Designing a minibinder against a thioesterase

The target is a thioesterase from Gammaproteobacteria.

Target sequence: MSKVSIDFPDYAHFSMSQSVRIQDVNYRKHLGHDKLVSMIHEARAAFFESIGICELEDSAQGYILADLQVMYIDEAFFGDELVFDIAVTEVSNRSCQMLYRVSKATDDKDKPKIITLAKTGVVFYDYEQRKAISVPQSIVVF

Starting binder sequence: GRPLTLEEKQEKIREAAKEIFGEEGAKNVEAVLYPDDDDKPIVAIRLFNFDEKELEKIYKFLSRVEEIMFS

Predicted complex (target, then binder):
Amino acid sequence: MSKVSIDFPDYAHFSMSQSVRIQDVNYRKHLGHDKLVSMIHEARAAFFESIGICELEDSAQGYILADLQVMYIDEAFFGDELVFDIAVTEVSNRSCQMLYRVSKATDDKDKPKIITLAKTGVVFYDYEQRKAISVPQSIVVF
Amino acid sequence: GRPLTLEEKQEKIREAAKEIFGEEGAKNVEAVLYPDDDDKPIVAIRLFNFDEKELEKIYKFLSRVEEIMFS
């Protein structure tokens, strides 16, 4: 069994903040594991939209999520402001890997707490023609 | 009853993968629990070779792993 290990680099290509809402917490009052991944997908969609890649299924310049790795390191709670940092890596002919670092502020503003590290494999896809396509130039430049 | 051990939780997670994804689909799921320095187990999950129609099952599995962790 391969060891899951995710290392986020010392830079990010995109960052956004999302608040933990009351509907995002589970019966234990923590941000649910499924909801955290949903927020990661939101951050990826926002990043891709900012560089012209549409998340909608009927786009000629879309993508498919092919795999997911997640390390749940610490917990988040209702009202937390989480920072989602994204880095693109392992760019190939028709795919790339996306790295995610989810963190929250602490009393020491220089030392945010890491909540989760994640990695997704993304295949670029033309939903109109239903076939994989070359990585867009907007991704190649990373 | 006593809290489950990490090994017992690991076995429950393997069974949950078979229940949600089936015997064949569970081969594309790796989930490992390991201890941290603070006795907080880290949950590491890897899912590969899935298609868009499996996103609902993936979310169900992630939630089920969380339930097992805190059982």

All structures here are computed, and every binding outcome is a prediction drawn from them rather than a measurement.

1. Up, down, or flat: predicted binding after Ile45Phe/Asn49Asp/Phe50Met/Ile58Met? Flat. Binder positions 45, in the second strand, and 49, in the following loop, lose backbone hydrogen bonds to the target's Val70 and Ala66, and Met50 touches only Leu65 of the target's Leu65–Leu68 stretch. New packing by Phe45 on target Leu68, and by helical Met58 on target Val37 and Leu68, may compensate. The starting binder remains the parent sequence.

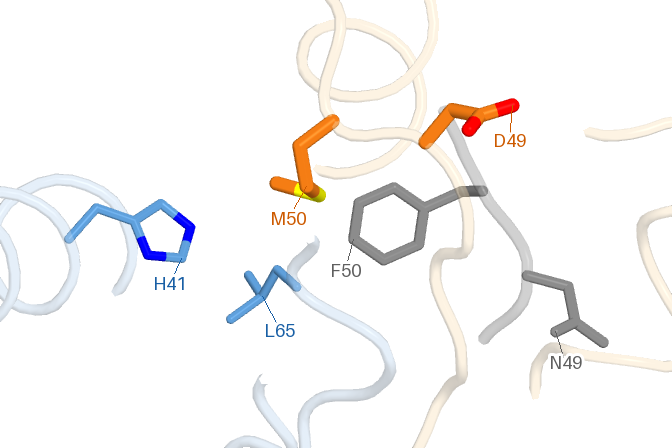
Phe50Met and Asn49Asp near target His41 and Leu65, with the old binder laid onto the new pose; old side chains are gray, new ones orange and target residues blue. Dashes in these pictures mark polar contacts in a single prediction; the text goes by what most predictions agree on, which may be fewer bonds.

2. Does the Phe50Ala variant enhance predicted binding to the target? No, it is essentially unaltered, and the edit is dropped. This binder loop residue gives up its packing along target Leu65–Leu68 but gains a backbone hydrogen bond to target Ala66. The aromatic ring appears dispensable.

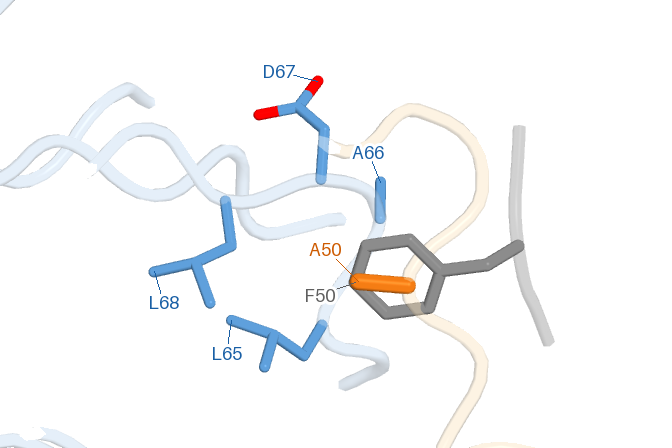
Phe50Ala beside target Leu65, Ala66, Asp67 and Leu68.

3. How would you characterise the predicted outcome of Glu30Gln? Unchanged binding, so the parent sequence stands. Either side chain, in the binder's first strand, only grazes target Ser2, which probably leaves the charge little to influence.

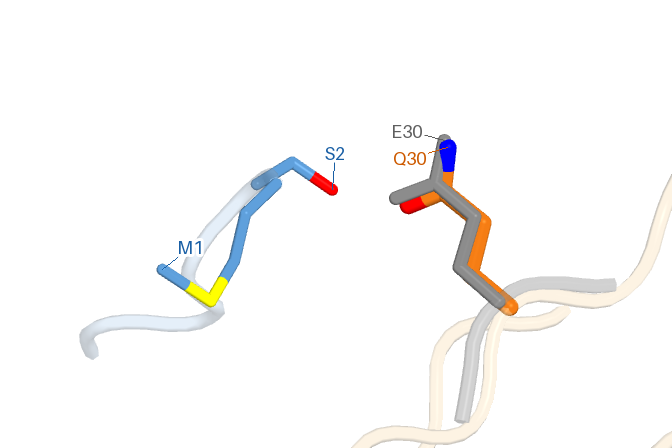
Glu30Gln near target Met1 and Ser2.

4. Should I prioritize Ile42Val/Phe48Trp/Glu52Lys/Glu66Arg when choosing which binders to make? No, predicted binding falls. In the binder's third helix, Glu66 hydrogen-bonds to target Asn26 and the backbone of His33. Arg66 trades those bonds for one to target His30 and a salt bridge with Glu75, while binder Phe70 loses its packing on target Arg28. Val42 stays marginal, and Trp48 and Lys52 pick up target Asp67 and Glu57. The lost bonds may be the cost, though no edit is isolated.

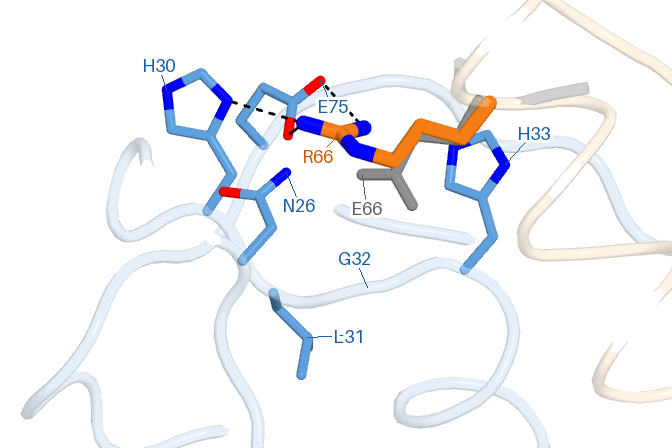
Glu66Arg among target Asn26, His30, Gly32, His33 and Glu75.

5. Can I order Arg46Lys without worrying about losing binding? Yes, binding is predicted to hold steady, though the edit is not adopted. In the binder's second strand, lysine keeps arginine's charge and its packing on target Gln69. The lost contact with target Val4 seems to matter little.

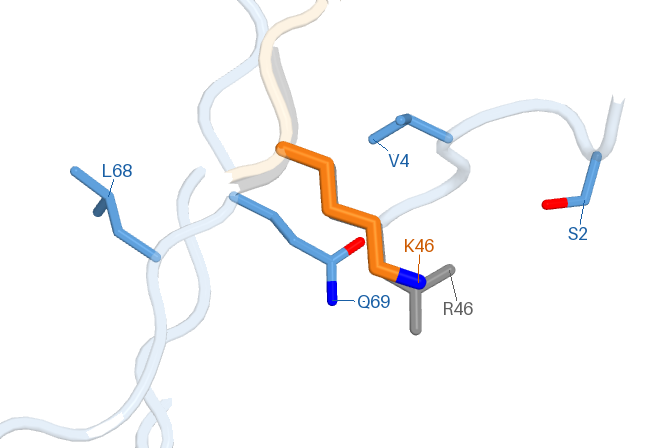
Arg46Lys near target Ser2, Val4, Leu68 and Gln69.

6. Is predicted binding enhanced by the Ile42Leu/Leu62Gly variant? No, it is diminished. Leu62, in the binder's third helix, lies against the target helix at His33, Asp34 and Val37, whereas glycine hardly reaches His33. Glycine removes a hydrophobic surface and tends to destabilize helices, making it a likely cause. However, Leu42, now touching target Ile73, may share the blame.

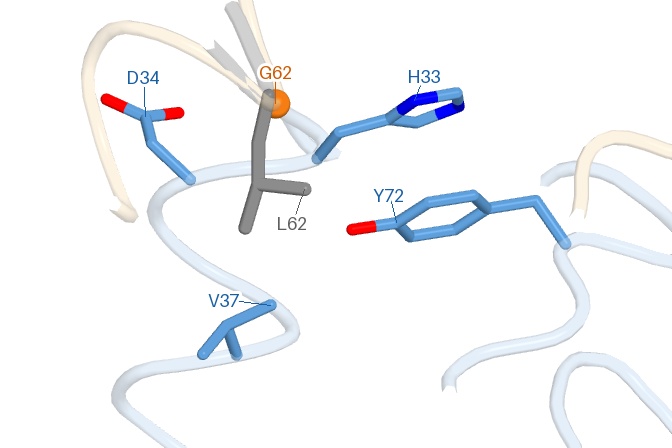
Leu62Gly facing target His33, Asp34, Val37 and Tyr72.

7. Up, down, or flat: predicted binding after Ala44Tyr/Ile45Val? Up, and this variant becomes the parent sequence. In the binder's second strand, alanine touches only target Val4, while tyrosine also packs against and hydrogen-bonds to target Gln69. Val45 preserves the backbone bond to target Val70. The added contacts suggest that the ring helps, but the two edits arrive together.

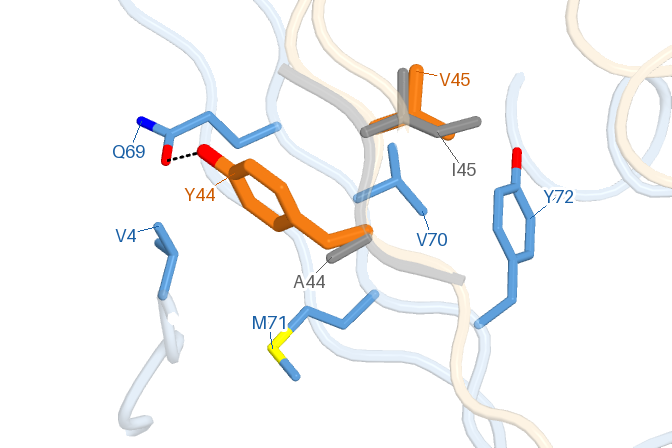
Ala44Tyr and Ile45Val beside target Val4, Gln69, Val70, Met71 and Tyr72.

8. Does the Ile42Phe variant enhance predicted binding? No, it reduces it. Isoleucine, in the binder's second strand, only brushes target Met71 and Tyr72, whereas phenylalanine packs on target Lys3 and Met71. More contact yields a poorer result, which the contacts alone do not explain.

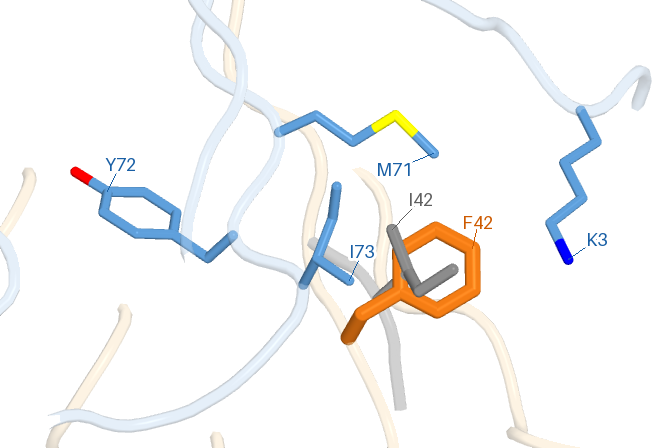
Ile42Phe near target Lys3, Met71, Tyr72 and Ile73.

9. How would you characterise the predicted outcome of Phe70Arg? Improved binding, and the edit is carried forward. At the end of the binder's third helix, phenylalanine rests on target Arg28. Arginine instead hydrogen-bonds to target His30 and forms a salt bridge with Glu75, so a long, positive side chain seems to suit these polar loops. Arg66 reaches the same partners in variant 4, but here Glu66 keeps its own bonds.

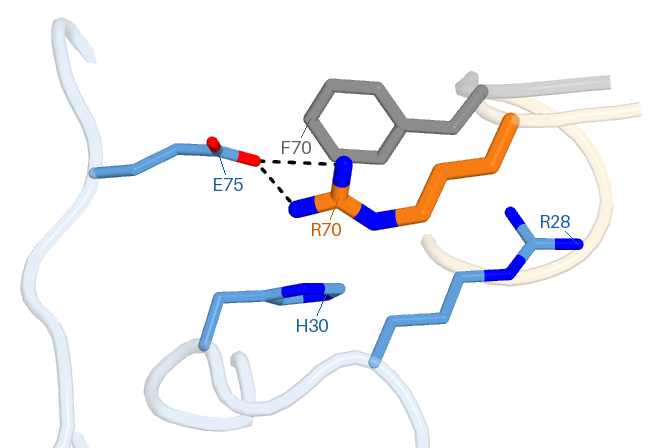
Phe70Arg with target Arg28, His30 and Glu75.

10. Should I prioritize Tyr44Thr? No, deprioritize it; predicted binding falls. Threonine still hydrogen-bonds to target Gln69 but loses the ring's packing on Gln69 and Val4. The binder shifts, and its Val43 loses a backbone bond to target Tyr72. This suggests that tyrosine's bulk helps seat the strand.

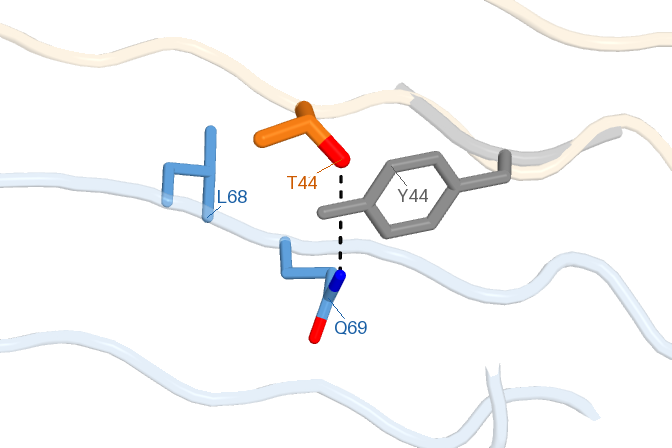
Tyr44Thr near target Leu68 and Gln69, with the old binder laid onto the new pose.

11. Can I order Val43Pro without worrying about losing binding? Yes, binding is predicted to improve, and Pro43 joins the parent sequence. Like valine, it packs on target His33 and Tyr72 and keeps the backbone bond to Tyr72. Elsewhere, binder Tyr34 and Met69 reach target Met71 and His33, and binder Arg46 forms a salt bridge with target Asp67. Proline often disrupts strands, but here its rigidity may hold a favorable shape.

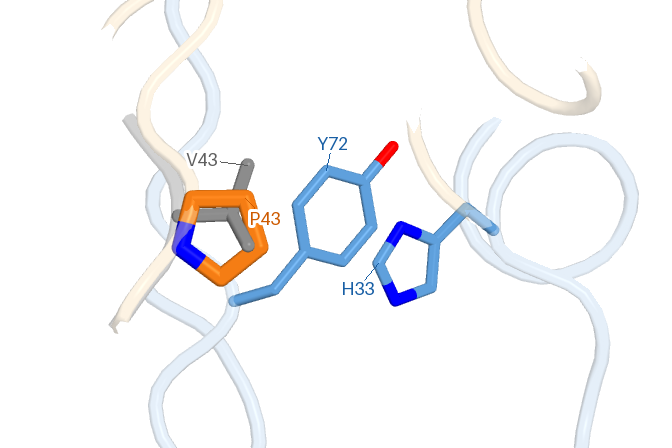
Val43Pro against target His33 and Tyr72.

12. Is predicted binding enhanced by the Pro43Thr/Val45Tyr/Arg46Thr/Tyr59Asn variant? No, it is greatly diminished. Thr43 loses the backbone bond to target Tyr72, Tyr45 bonds to target Leu68 instead of Val70, and Thr46 loses the salt bridge to target Asp67, suggesting that the binder's strand slips out of register. In the third helix, Asn59 retains target Asp34 but loses Val37, Ser38 and His41. No single edit can be blamed.

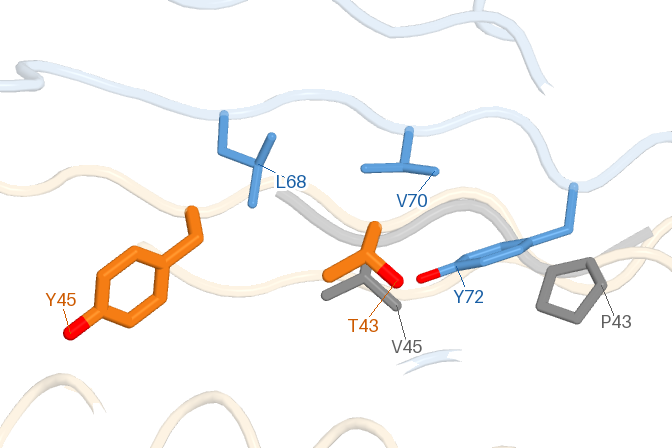
Pro43Thr and Val45Tyr near target Leu68, Val70 and Tyr72, with the old binder laid onto the new pose.

13. Up, down, or flat: predicted binding after Arg46His? Flat, so the binder keeps arginine. Histidine replaces the salt bridge to target Asp67 with a hydrogen bond and still packs on target Gln69. A full positive charge seems unnecessary.

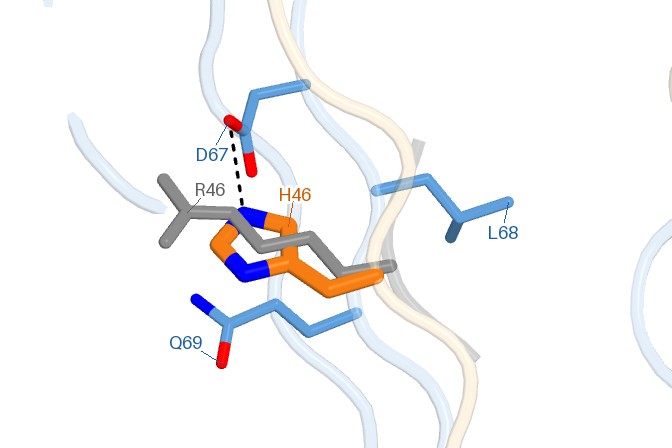
Arg46His beside target Asp67, Leu68 and Gln69.

14. Does the Val45Leu variant enhance predicted binding? No, it reduces it. Leucine keeps the backbone bond to target Val70 and adds packing there, but binder Pro43, Arg46 and Tyr59 lose contacts with target His33, Asp67 and His41, respectively. The longer side chain may nudge its neighbors out of place, although Phe45 is tolerated amid the other edits of variant 1.

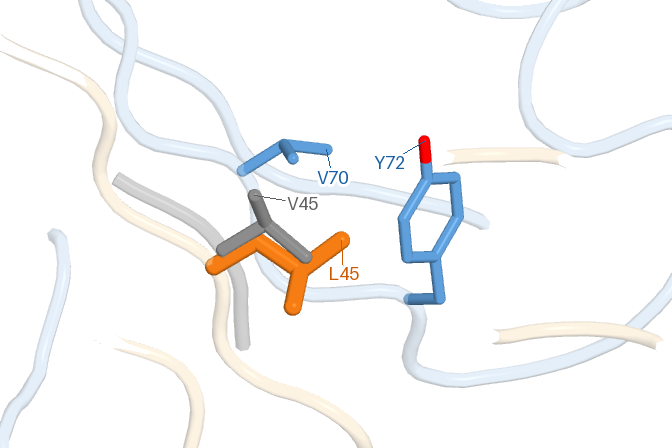
Val45Leu near target Val70 and Tyr72.

15. How would you characterise the predicted outcome of Phe50Ile? Unchanged binding, and the parent sequence stands. Isoleucine covers the same target stretch, Leu65–Leu68, and adds a backbone bond to Ala66, while binder Arg46 loses its salt bridge. This loop position again looks tolerant.

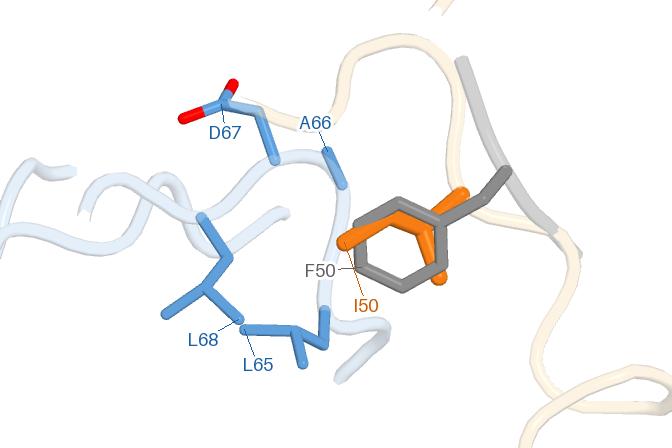
Phe50Ile along target Leu65, Ala66, Asp67 and Leu68.

16. Should I prioritize Leu47Phe? There is no particular reason to; predicted binding is unchanged. In the binder's second strand, phenylalanine keeps the backbone bond to target Leu68 and adds hydrophobic packing on it. Small gains and losses elsewhere may cancel out, and the edit is not adopted here.

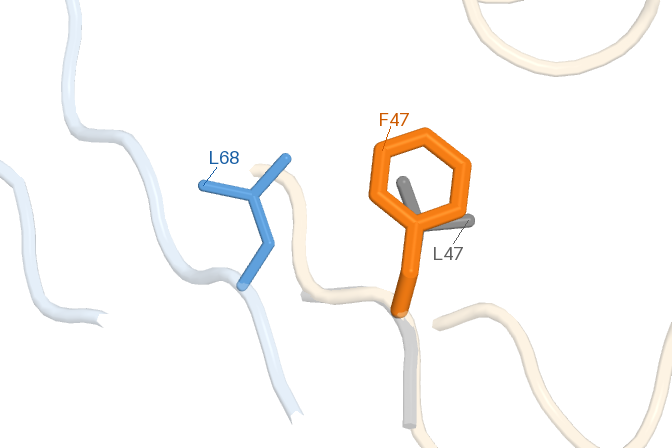
Leu47Phe beside target Leu68.

17. Can I order Leu47Phe/Phe50Ile/Glu66Gln/Glu67Val without worrying about losing binding? Yes, binding is predicted to improve, and all four edits enter the parent sequence. Phe47 and Ile50 make the contacts they make singly, when neither helps. Gln66 retains the hydrogen bonds to target Asn26 and the His33 backbone, adds one to the Leu31 backbone, and removes a negative charge near target Asp34. That relief is a plausible explanation, but it is not tested alone. Binder Val67, like the glutamate it replaces, has no lasting target contact.

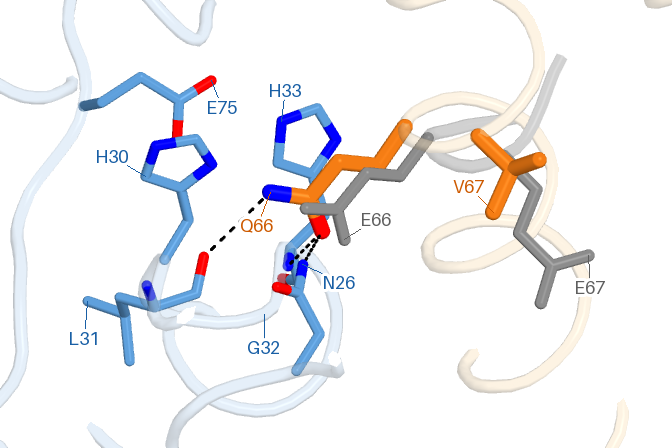
Glu66Gln and Glu67Val near target Asn26, His30, Leu31, Gly32 and His33.

18. Is predicted binding enhanced by Arg46His in this new parent sequence? No, it is essentially unaltered, and arginine stays. This time histidine packs on target Gln69 without bonding to Asp67, further suggesting that the salt bridge is optional.

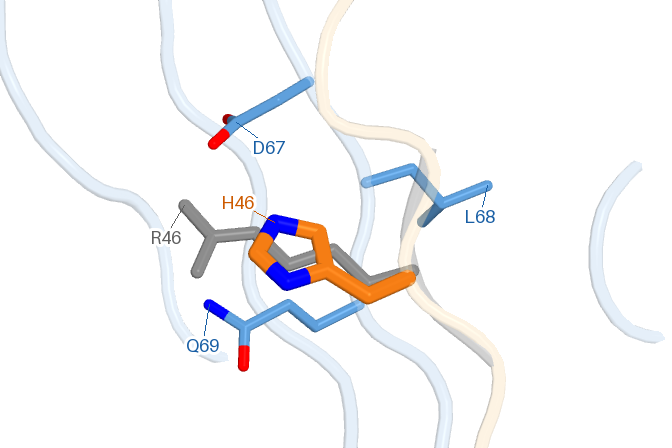
Arg46His near target Asp67, Leu68 and Gln69.

19. Up, down, or flat: predicted binding after Leu55Met? Flat, and the edit is dropped. Neither residue, in the binder's third helix, makes lasting contact with the target, so little effect is expected from this conservative swap.

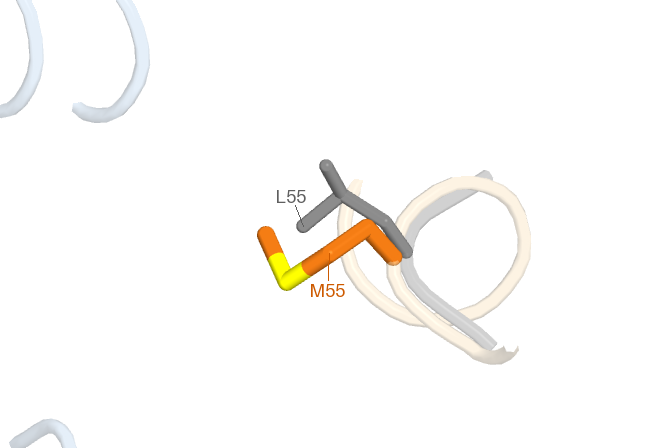
Leu55Met, with no target residue close enough to be drawn.

The best design overall is variant 17, which carries Val43Pro/Ala44Tyr/Ile45Val/Leu47Phe/Phe50Ile/Glu66Gln/Glu67Val/Phe70Arg. Its predicted binding is far better than that of the starting binder, and its interface is modelled with confidence.

Final binder sequence: GRPLTLEEKQEKIREAAKEIFGEEGAKNVEAVLYPDDDDKPIPYVRFFNIDEKELEKIYKFLSRVQVIMRS

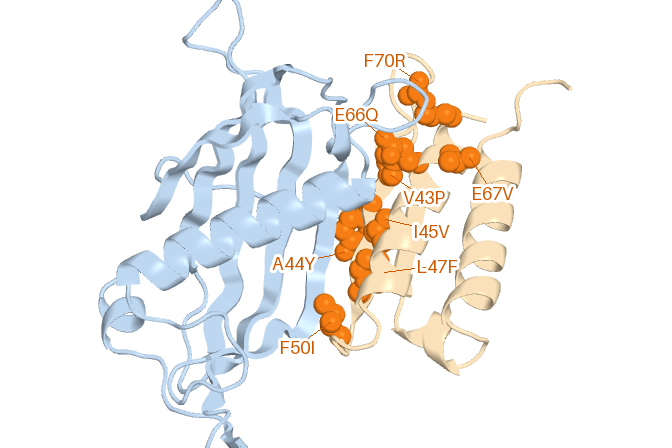
The whole final complex, with the target pale blue, the binder pale orange and side chains that differ from the start as orange spheres.

The predictions favor a binder that pairs a strand with the target's Ala66–Tyr72 strand, with backbone bonds from binder positions 43, 45, 47 and 49–50 to target Tyr72, Val70, Leu68 and Ala66. Along it, they favor rigid proline at 43, a large aromatic that can hydrogen-bond at 44, and compact valine at 45. Positions 46, 47 and 50 are more forgiving.

The binder's third helix supplies the other contact surface. The favored designs keep Tyr59 and Leu62 packed on the target helix around Asp34 and Val37, place glutamine at 66 to bond with target Asn26 and nearby backbone, and use arginine at 70 to reach target His30.

The predictions argue against phenylalanine at binder position 42, threonine at 44 and leucine at 45. Less certainly, since these come with other edits, they discourage glycine at 62, arginine at 66 and combinations that shift the strand's register.